# An antibody Fv against a DUF4844 domain-containing protein

An aspartate on a helix marks this site on a DUF4844 domain-containing protein from Pseudomonadota. Arginines of the starting antibody converge on its carboxylate, beside a stretch of largely nonpolar surface.

Target: MTYDPLSQVMDEPLALDAGVTEQLRVYRLAVKLANLPGTDVTEERERLVKNLDGLVGRLIEGVEENPSKRWVLAQFQPSLEAVEYEDTEAREHFGMEIELLMDILGISSSDGLLAHYLGGM

Starting Fv: VH: QVQLVQSGAEVKKPGASVKVSCKASGYGFDRYRLHWVRQAPGQGLEWMGWIIPLIGLTNYAQKVQGRVTMTADTSTSTAYMDLRSLRSDDTAVYYCARDRRSYGMGVWGQGTTVTVSS VL: DIVMTQTPLSLSVTPGQPASISCKSSQSLLHSNGDTDLYWYLQKPGQPPQLLIYEASNRASGVPDRFSGSGSGTDFTLKISRVEAEDVGIYYCMQSINLPFTFGQGTKVEIK

Computed backbone of the complex, before any changes:
């Protein structure tokens, strides 16, 4: 028996612009996490970028057929789980990338999902 | 160090257009929302809109919707605000500002004075 | 649009004395995630605005601890425990919960 933070998410339809999938493709091709601080960050950055690329792939494949806030946040959840135990700087930078994706998708709040996994982000 | 440096003062006639630039340095320009805020003489601050430079996504205040275009050139780390069909009440100092979402607008340009007079 | 109402609009303070500025919003600024989307800015004479307080109560980097923000929902307060000459300027509250982002009218703080 485990608490599921998705249970706190208010489902609502998303009013996706016609260009949202193209915006996600532009995001996917861009360099991510270039300013990740710390020593020996190459492997950490590669791990986090792979995680983000997987998430964006899921969004590109499904968001037009599933224009729902809860569906999008359900796609976020495995990626957030995977970084939950990364150090504070990694989680903070990852959270900023997630918030950029929220802006693309027109989502103003994760209803506590990000705070649950990233420690109050 | 994080900086936003804006283009110089402009004097325009009613009906003309103005394009203000904002050159960024010291941070990942394309990742962060960049806002435009104006201040008429002796008045408070008025938010005009923001752009996400990476993807060109914009949101404009309804008061200027239809007259403003915000763009960004990521190769030069420069944002632009183009305001058309100028009126005397567009006379203001125009600021660009970088937002870090929940941390707010922490870095501001020096401001660009635009004067619209006949 | 969310209306932000500041009181007072002008404040004259003896150096070393406290100052308090009220900001009221026409709608709650409490986000469903628990954050409060309320910010305080200072605009010193001839300068652009500078961020003082983010999310109602957090001081921005480099802001002295004599500045504090408090409040929730629709009622917010900025306090300066001991006003100094460098604190002169116009203070603005701002909300970012809904577009368009809106500012209060400003509170001018002067030294007596």
């Amino acid at each position: 028996m485990t608490y599921d933070p998705l249970s706190q998410v208010m489902d609502e339809p998303l009013a996706l612009d016609a260009g949202v999938t193209e915006q996600l493709r532009v995001y996917r091709l861009a360099v991510k996490l270039a300013n990740l601080p710390g020593t020996d960050v190459t492997e950490e950055r590669e791990r986090l970028v792979k995680n983000l690329d997987g998430l964006v792939g899921r969004l590109i494949e499904g968001v037009e057929e599933n224009p729902s806030k809860r569906w999008v946040l359900a796609q976020f959840q495995p990626s957030l789980e995977a970084v939950e135990y990364e150090d504070t700087e990694a989680r903070e930078h990852f959270g900023m990338e997630i918030e950029l994706l929220m802006d693309i998708l027109g989502i103003s709040s994760s209803d506590g999902l990000l705070a649950h996994y990233l420690g109050g982000m | 160090q994080v900086q936003l440096v804006q283009s110089g003062a402009e004097v325009k006639k009613p009906g003309a257009s103005v394009k203000v630039s904002c050159k960024a340095s010291g941070y990942g320009f394309d990742r962060y929302r960049l806002h435009w805020v104006r201040q008429a003489p002796g008045q408070g601050l008025e938010w005009m809109g923001w752009i996400i430079p990476l993807i060109g996504l914009t949101n404009y205040a309804q008061k200027v919707q239809g007259r403003v275009t915000m763009t960004a050139d990521t190769s030069t780390s420069t944002a632009y605000m183009d305001l058309r069909s100028l009126r005397s009440d567009d006379t203001a100092v125009y600021y660009c500002a970088r937002d870090r979402r929940s941390y707010g607008m922490g870095v501001w340009g020096q401001g660009t004075t635009v004067t619209v007079s006949s | 649009d969310i209306v932000m109402t500041q009181t007072p609009l002008s404040l004259s303070v003896t150096p070393g004395q406290p100052a308090s500025i009220s900001c009221k919003s026409s709608q709650s600024l409490l986000h469903s995630n628990g954050d409060t989307d309320l910010y305080w800015y200072l605009q010193k004479p001839g300068q652009p605005p500078q961020l003082l307080i983010y999310e109602a109560s957090n001081r921005a980097s480099g802001v002295p601890d004599r500045f504090s923000g408090s409040g929730s929902g629709t009622d917010f307060t900025l306090k300066i425990s001991r006003v100094e000459a460098e604190d002169v300027g116009i203070y603005y509250c701002m909300q970012s919960i809904n577009l368009p982002f809106t500012f209060g009218q400003g509170t001018k703080v002067e030294i007596k």

That aspartate is D103. Antibody residues are labelled heavy or light and numbered sequentially along each chain; unlabelled residues belong to the target. All structures and changes in binding are computed, and none has been checked by measurement.

## 1. Light S32L

Light S32, in CDR-L1, hydrogen-bonds to D111. What the substitution does, in the prediction, is reduce binding. Leucine rests against M10 instead, which apparently does not repay the loss of a hydroxyl beside a carboxylate. Serine stays.

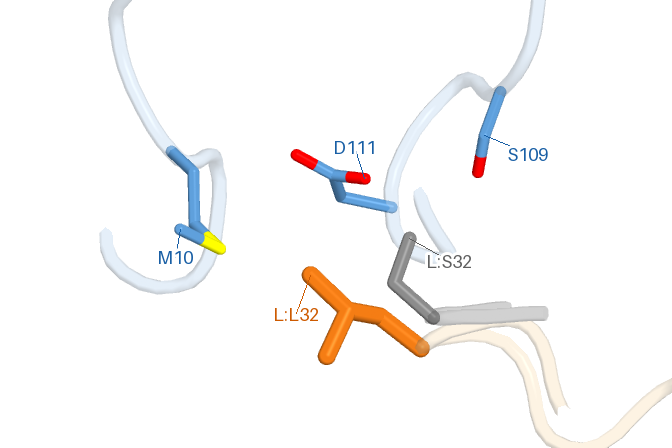
Light S32L near M10, S109 and D111, with the old side chain gray, the new one orange and target residues blue. Throughout, dashed lines are the polar contacts of just the one model drawn; the text goes by what most predictions agree on, which may be fewer bonds.

## 2. Heavy R31Y/R101L

Heavy R31, in CDR-H1, pairs with E97, touches K32 and hydrogen-bonds to the V31 backbone. Heavy R101, in CDR-H3, lies against E99 and pairs with D103. Given these substitutions, the variant is expected to roughly equal the running best, and it is not kept.

The pose shifts. Tyrosine hydrogen-bonds to E97 and the L33 backbone, while leucine meets E99, M102 and D103. These contacts may offset the lost salt bridges.

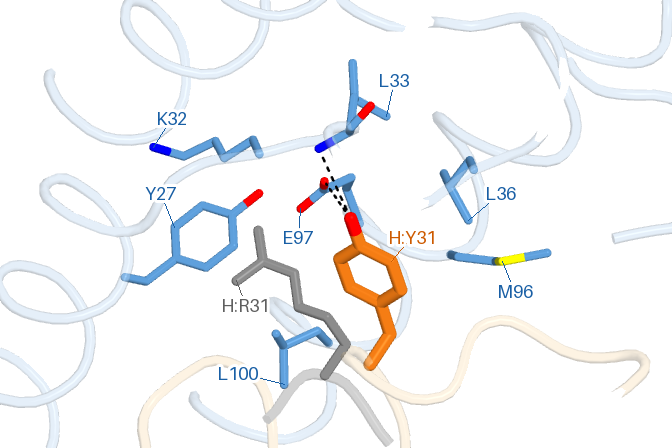
Heavy R31Y among L33, M96, E97 and L100.

## 3. Heavy Y32I/I55Y

Heavy Y32 touches M96, and heavy I55, in CDR-H2, sits against Q23, V26 and I104. The predicted result is a large loss of affinity, and the pair is dropped. No reliable pose emerges. Tyrosine may be too bulky for that helical patch, but either substitution could be responsible.

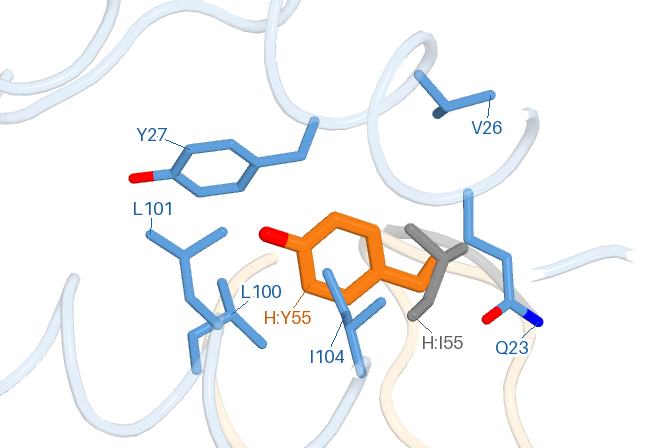
Heavy I55Y laid onto the earlier design's pose, near Q23, V26, Y27 and I104.

## 4. Heavy R31M/I55T

This trial removes the heavy R31 charge facing E97 and brings a hydroxyl to heavy position 55, beside V26 and I104. Its computed effect is to weaken binding sharply, so neither substitution is kept. The antibody cannot be placed with confidence, although a lost salt bridge and a polar group on nonpolar surface are both plausible costs.

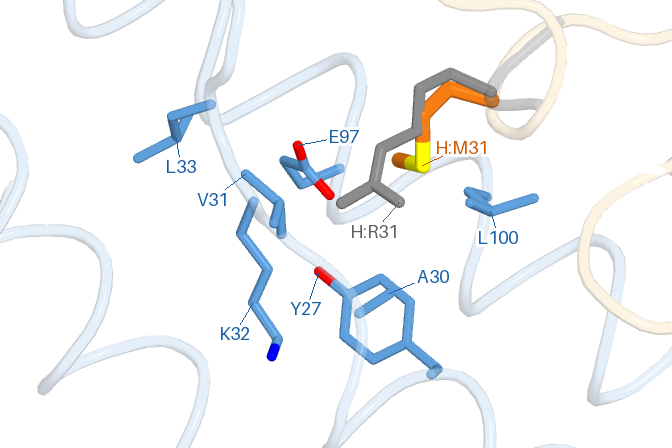
Heavy R31M near V31, K32, E97 and L100.

## 5. Heavy I55V/L57K

Heavy I55 contacts Q23, V26 and I104, while nearby heavy L57 only grazes Q23, D103 and I104. With both replaced, the variant is expected to far surpass the running best, and it takes that place.

Valine keeps the same partners with one carbon fewer. Lysine lies along D103 and I104 and forms a salt bridge with D17. This charge pair is a likely source of the gain, though neither substitution is tested alone.

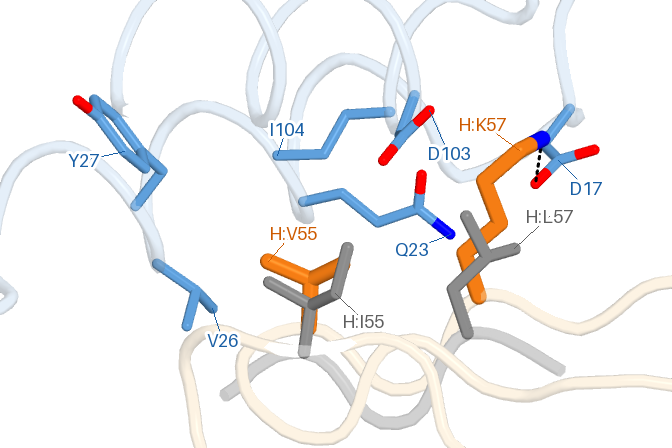
Heavy I55V/L57K with D17, Q23, V26, D103 and I104.

## 6. Heavy V55H/R101M

Heavy V55 occupies the patch around V26. Heavy R101 touches E99, pairs with D103 and hydrogen-bonds to the S108 backbone. The prediction reads as a large loss of affinity, and the running best stands.

There is no dependable pose to inspect. Histidine is larger and more polar than valine, and methionine cannot form a salt bridge, so both may contribute.

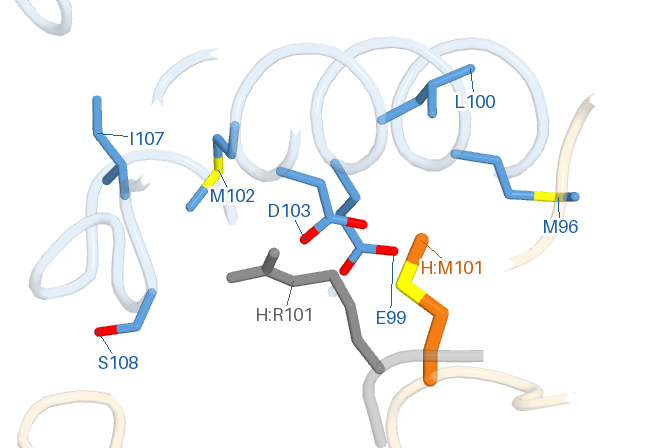
Heavy R101M laid onto the earlier design's pose, near E99, D103 and S108.

## 7. Heavy I52L/R101L

Heavy I52, in CDR-H2, rests on D103 and I104, and heavy R101 engages E99, D103 and S108. What the substitutions do is lower predicted binding, so they are set aside.

Heavy L52 touches L100 instead, and heavy L101 retains only E99. Heavy R101L appears without net cost in trial 2, so its effect may depend on the accompanying substitution, or heavy I52L may carry the penalty.

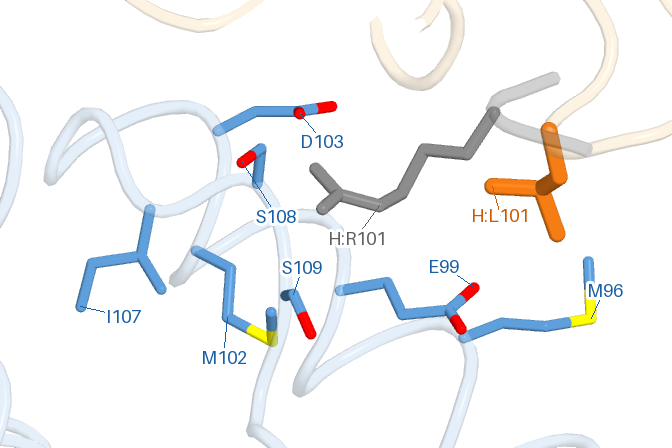
Heavy R101L near E99, M102, D103 and S108.

## 8. Light L30E/N33D

In CDR-L1, light L30 has no persistent target contact and light N33 just brushes S109. Given this pair, the variant is expected to bind better and becomes the running best.

Aspartate hydrogen-bonds to S110 and to the backbone of S110, D111 and G112. Loop backbone amides often cradle a carboxylate, which may explain the gain. The glutamate makes no steady contact, and its share is unknown.

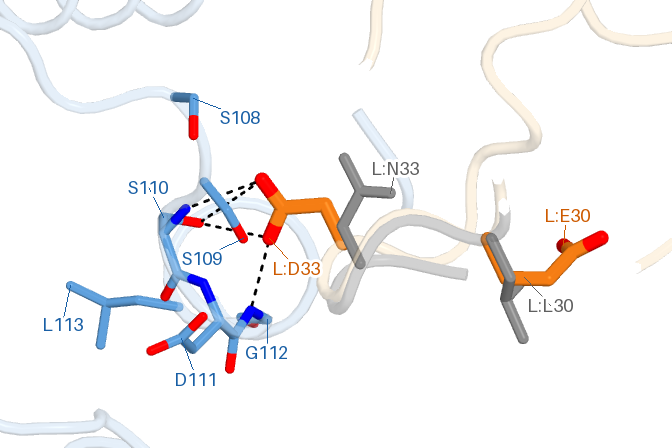
Light L30E/N33D with the target's S108 to L113.

## 9. Light P100L

Light P100, in CDR-L3, makes no lasting contact with the target. The computed verdict is a gain in affinity, and the substitution is carried forward.

Leucine makes no lasting contact either. Elsewhere, heavy R101 gains contact with M102 and hydrogen bonds to the I107 and S108 backbone, while CDR-L1 gives up contacts with S108 and S109. Removing proline may let neighbouring loops resettle, but the contacts offer no direct explanation.

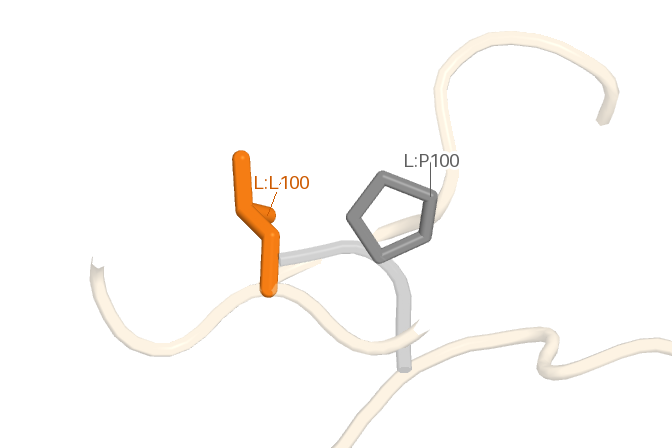
Light P100L, with no target residue close enough to draw.

## 10. Heavy R31N/R33G

Heavy R31 engages E97, L100 and the V31 backbone, and heavy R33 pairs with D103. Replacing them cuts predicted binding severely, so both arginines stay.

The pose shifts, asparagine only skims N35 and L100, and glycine has no steady partner. Losing the salt bridges with little in return probably accounts for the result.

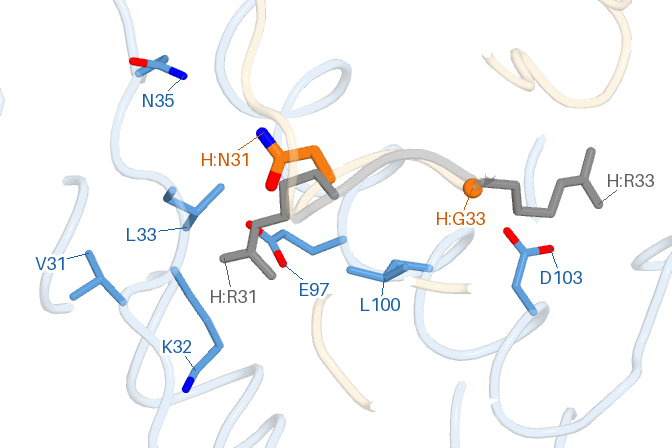
Heavy R31N/R33G near V31, N35, E97, L100 and D103.

## 11. Light D33Y

In the running best, light D33 lies against D111 and G112. With tyrosine here, the variant is expected to bind about equally well, and aspartate is retained. The ring keeps those neighbours and also reaches Q8, suggesting that this position does not require a negative charge.

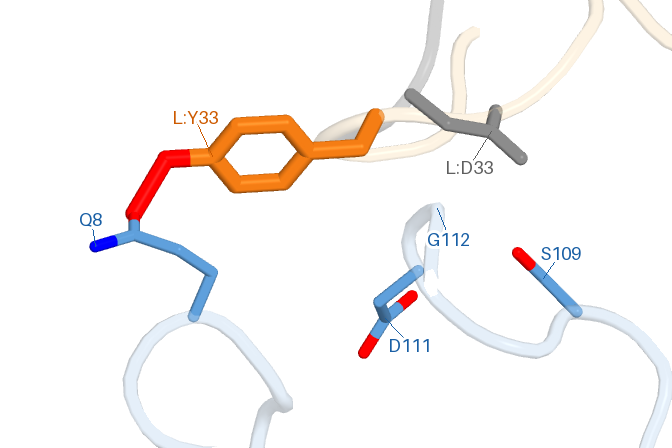
Light D33Y near Q8, S109, D111 and G112.

## 12. Heavy V55L/light A56V

Heavy V55 meets Q23, V26 and I104, whereas light A56, in CDR-L2, has no stable target contact. The prediction points to a large loss of affinity, and both substitutions are dropped. Leucine keeps the same partners and light V56 finds none, so the contacts do little to explain the loss.

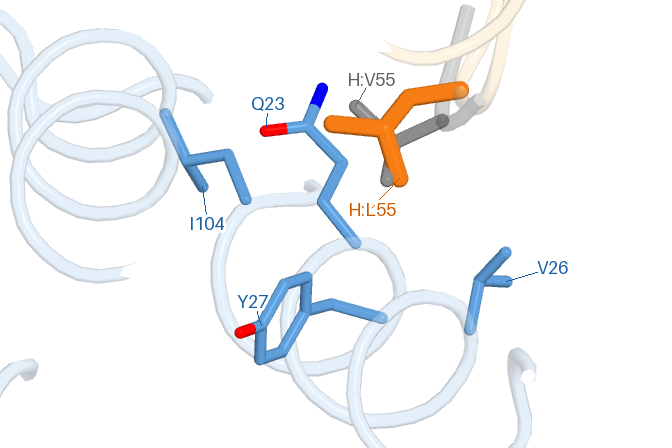
Heavy V55L beside Q23, V26, Y27 and I104.

## 13. Light H31T

Light H31 leans on S109. In essence, the substitution leaves predicted binding as it was, and histidine stays. Threonine loses the contact, but light S32 and light D33 form hydrogen bonds to S109, which may compensate.

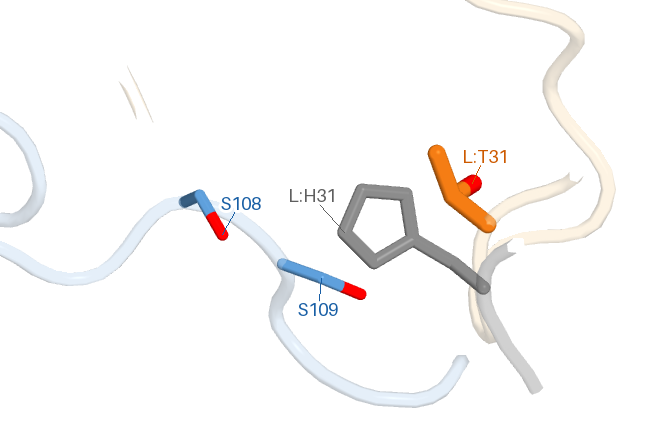
Light H31T near S108 and S109.

## 14. Heavy V55L

Heavy V55, against Q23, V26 and I104, is now replaced alone. The variant is expected to fall far short of the running best and is not kept. This substitution could therefore account for trial 12 by itself.

Leucine also reaches Y27, but heavy I52 loses I104, heavy K57 loses D103 and heavy R101 no longer rests against S108. Leucine branches farther from the backbone than valine or isoleucine, and that shape probably seats poorly here.

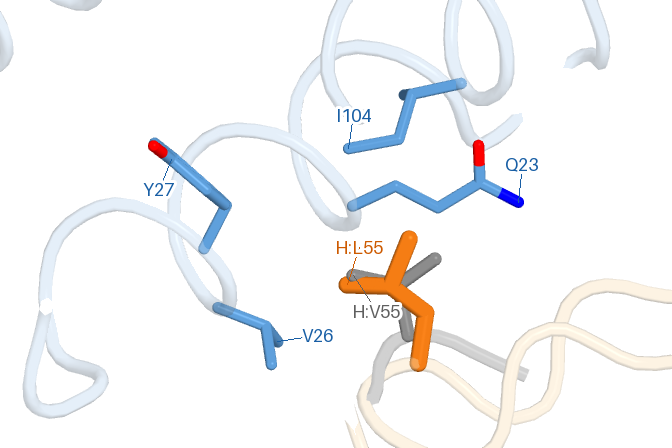
Heavy V55L with Q23, V26, Y27 and I104.

## What the target wants

The best design comes from trial 9 and carries heavy I55V/L57K and light L30E/N33D/P100L. It is predicted to bind far better than the start, with a confidently modelled interface.

Final Fv: VH: QVQLVQSGAEVKKPGASVKVSCKASGYGFDRYRLHWVRQAPGQGLEWMGWIIPLVGKTNYAQKVQGRVTMTADTSTSTAYMDLRSLRSDDTAVYYCARDRRSYGMGVWGQGTTVTVSS VL: DIVMTQTPLSLSVTPGQPASISCKSSQSLEHSDGDTDLYWYLQKPGQPPQLLIYEASNRASGVPDRFSGSGSGTDFTLKISRVEAEDVGIYYCMQSINLLFTFGQGTKVEIK

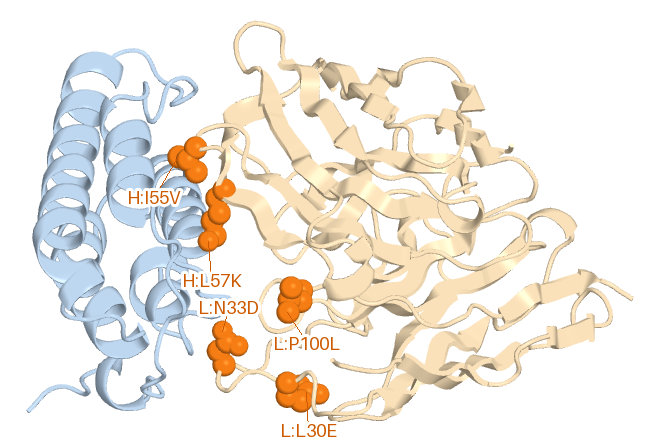
The final complex, target pale blue and binder pale orange, with side chains that differ from the start as orange spheres.

The predictions favor positive side chains facing the target's acids: heavy R31 at E97, heavy R33 and heavy R101 at D103, and heavy K57 at D17. Variants that remove these arginines fare worse, except where new contacts appear to compensate. Heavy I52 and heavy L54 supply nonpolar packing, the latter against Y27 and A30.

At heavy position 55, the predictions favor a compact, nonpolar, β-branched residue such as valine. Leucine is best avoided, and tyrosine, histidine and threonine are suspect, though seen only alongside other substitutions.

The light chain appears more tolerant. The predictions favor serine at light 32 beside D111 and leucine over proline at light 100, while accepting aspartate or tyrosine at light 33 and histidine or threonine at light 31.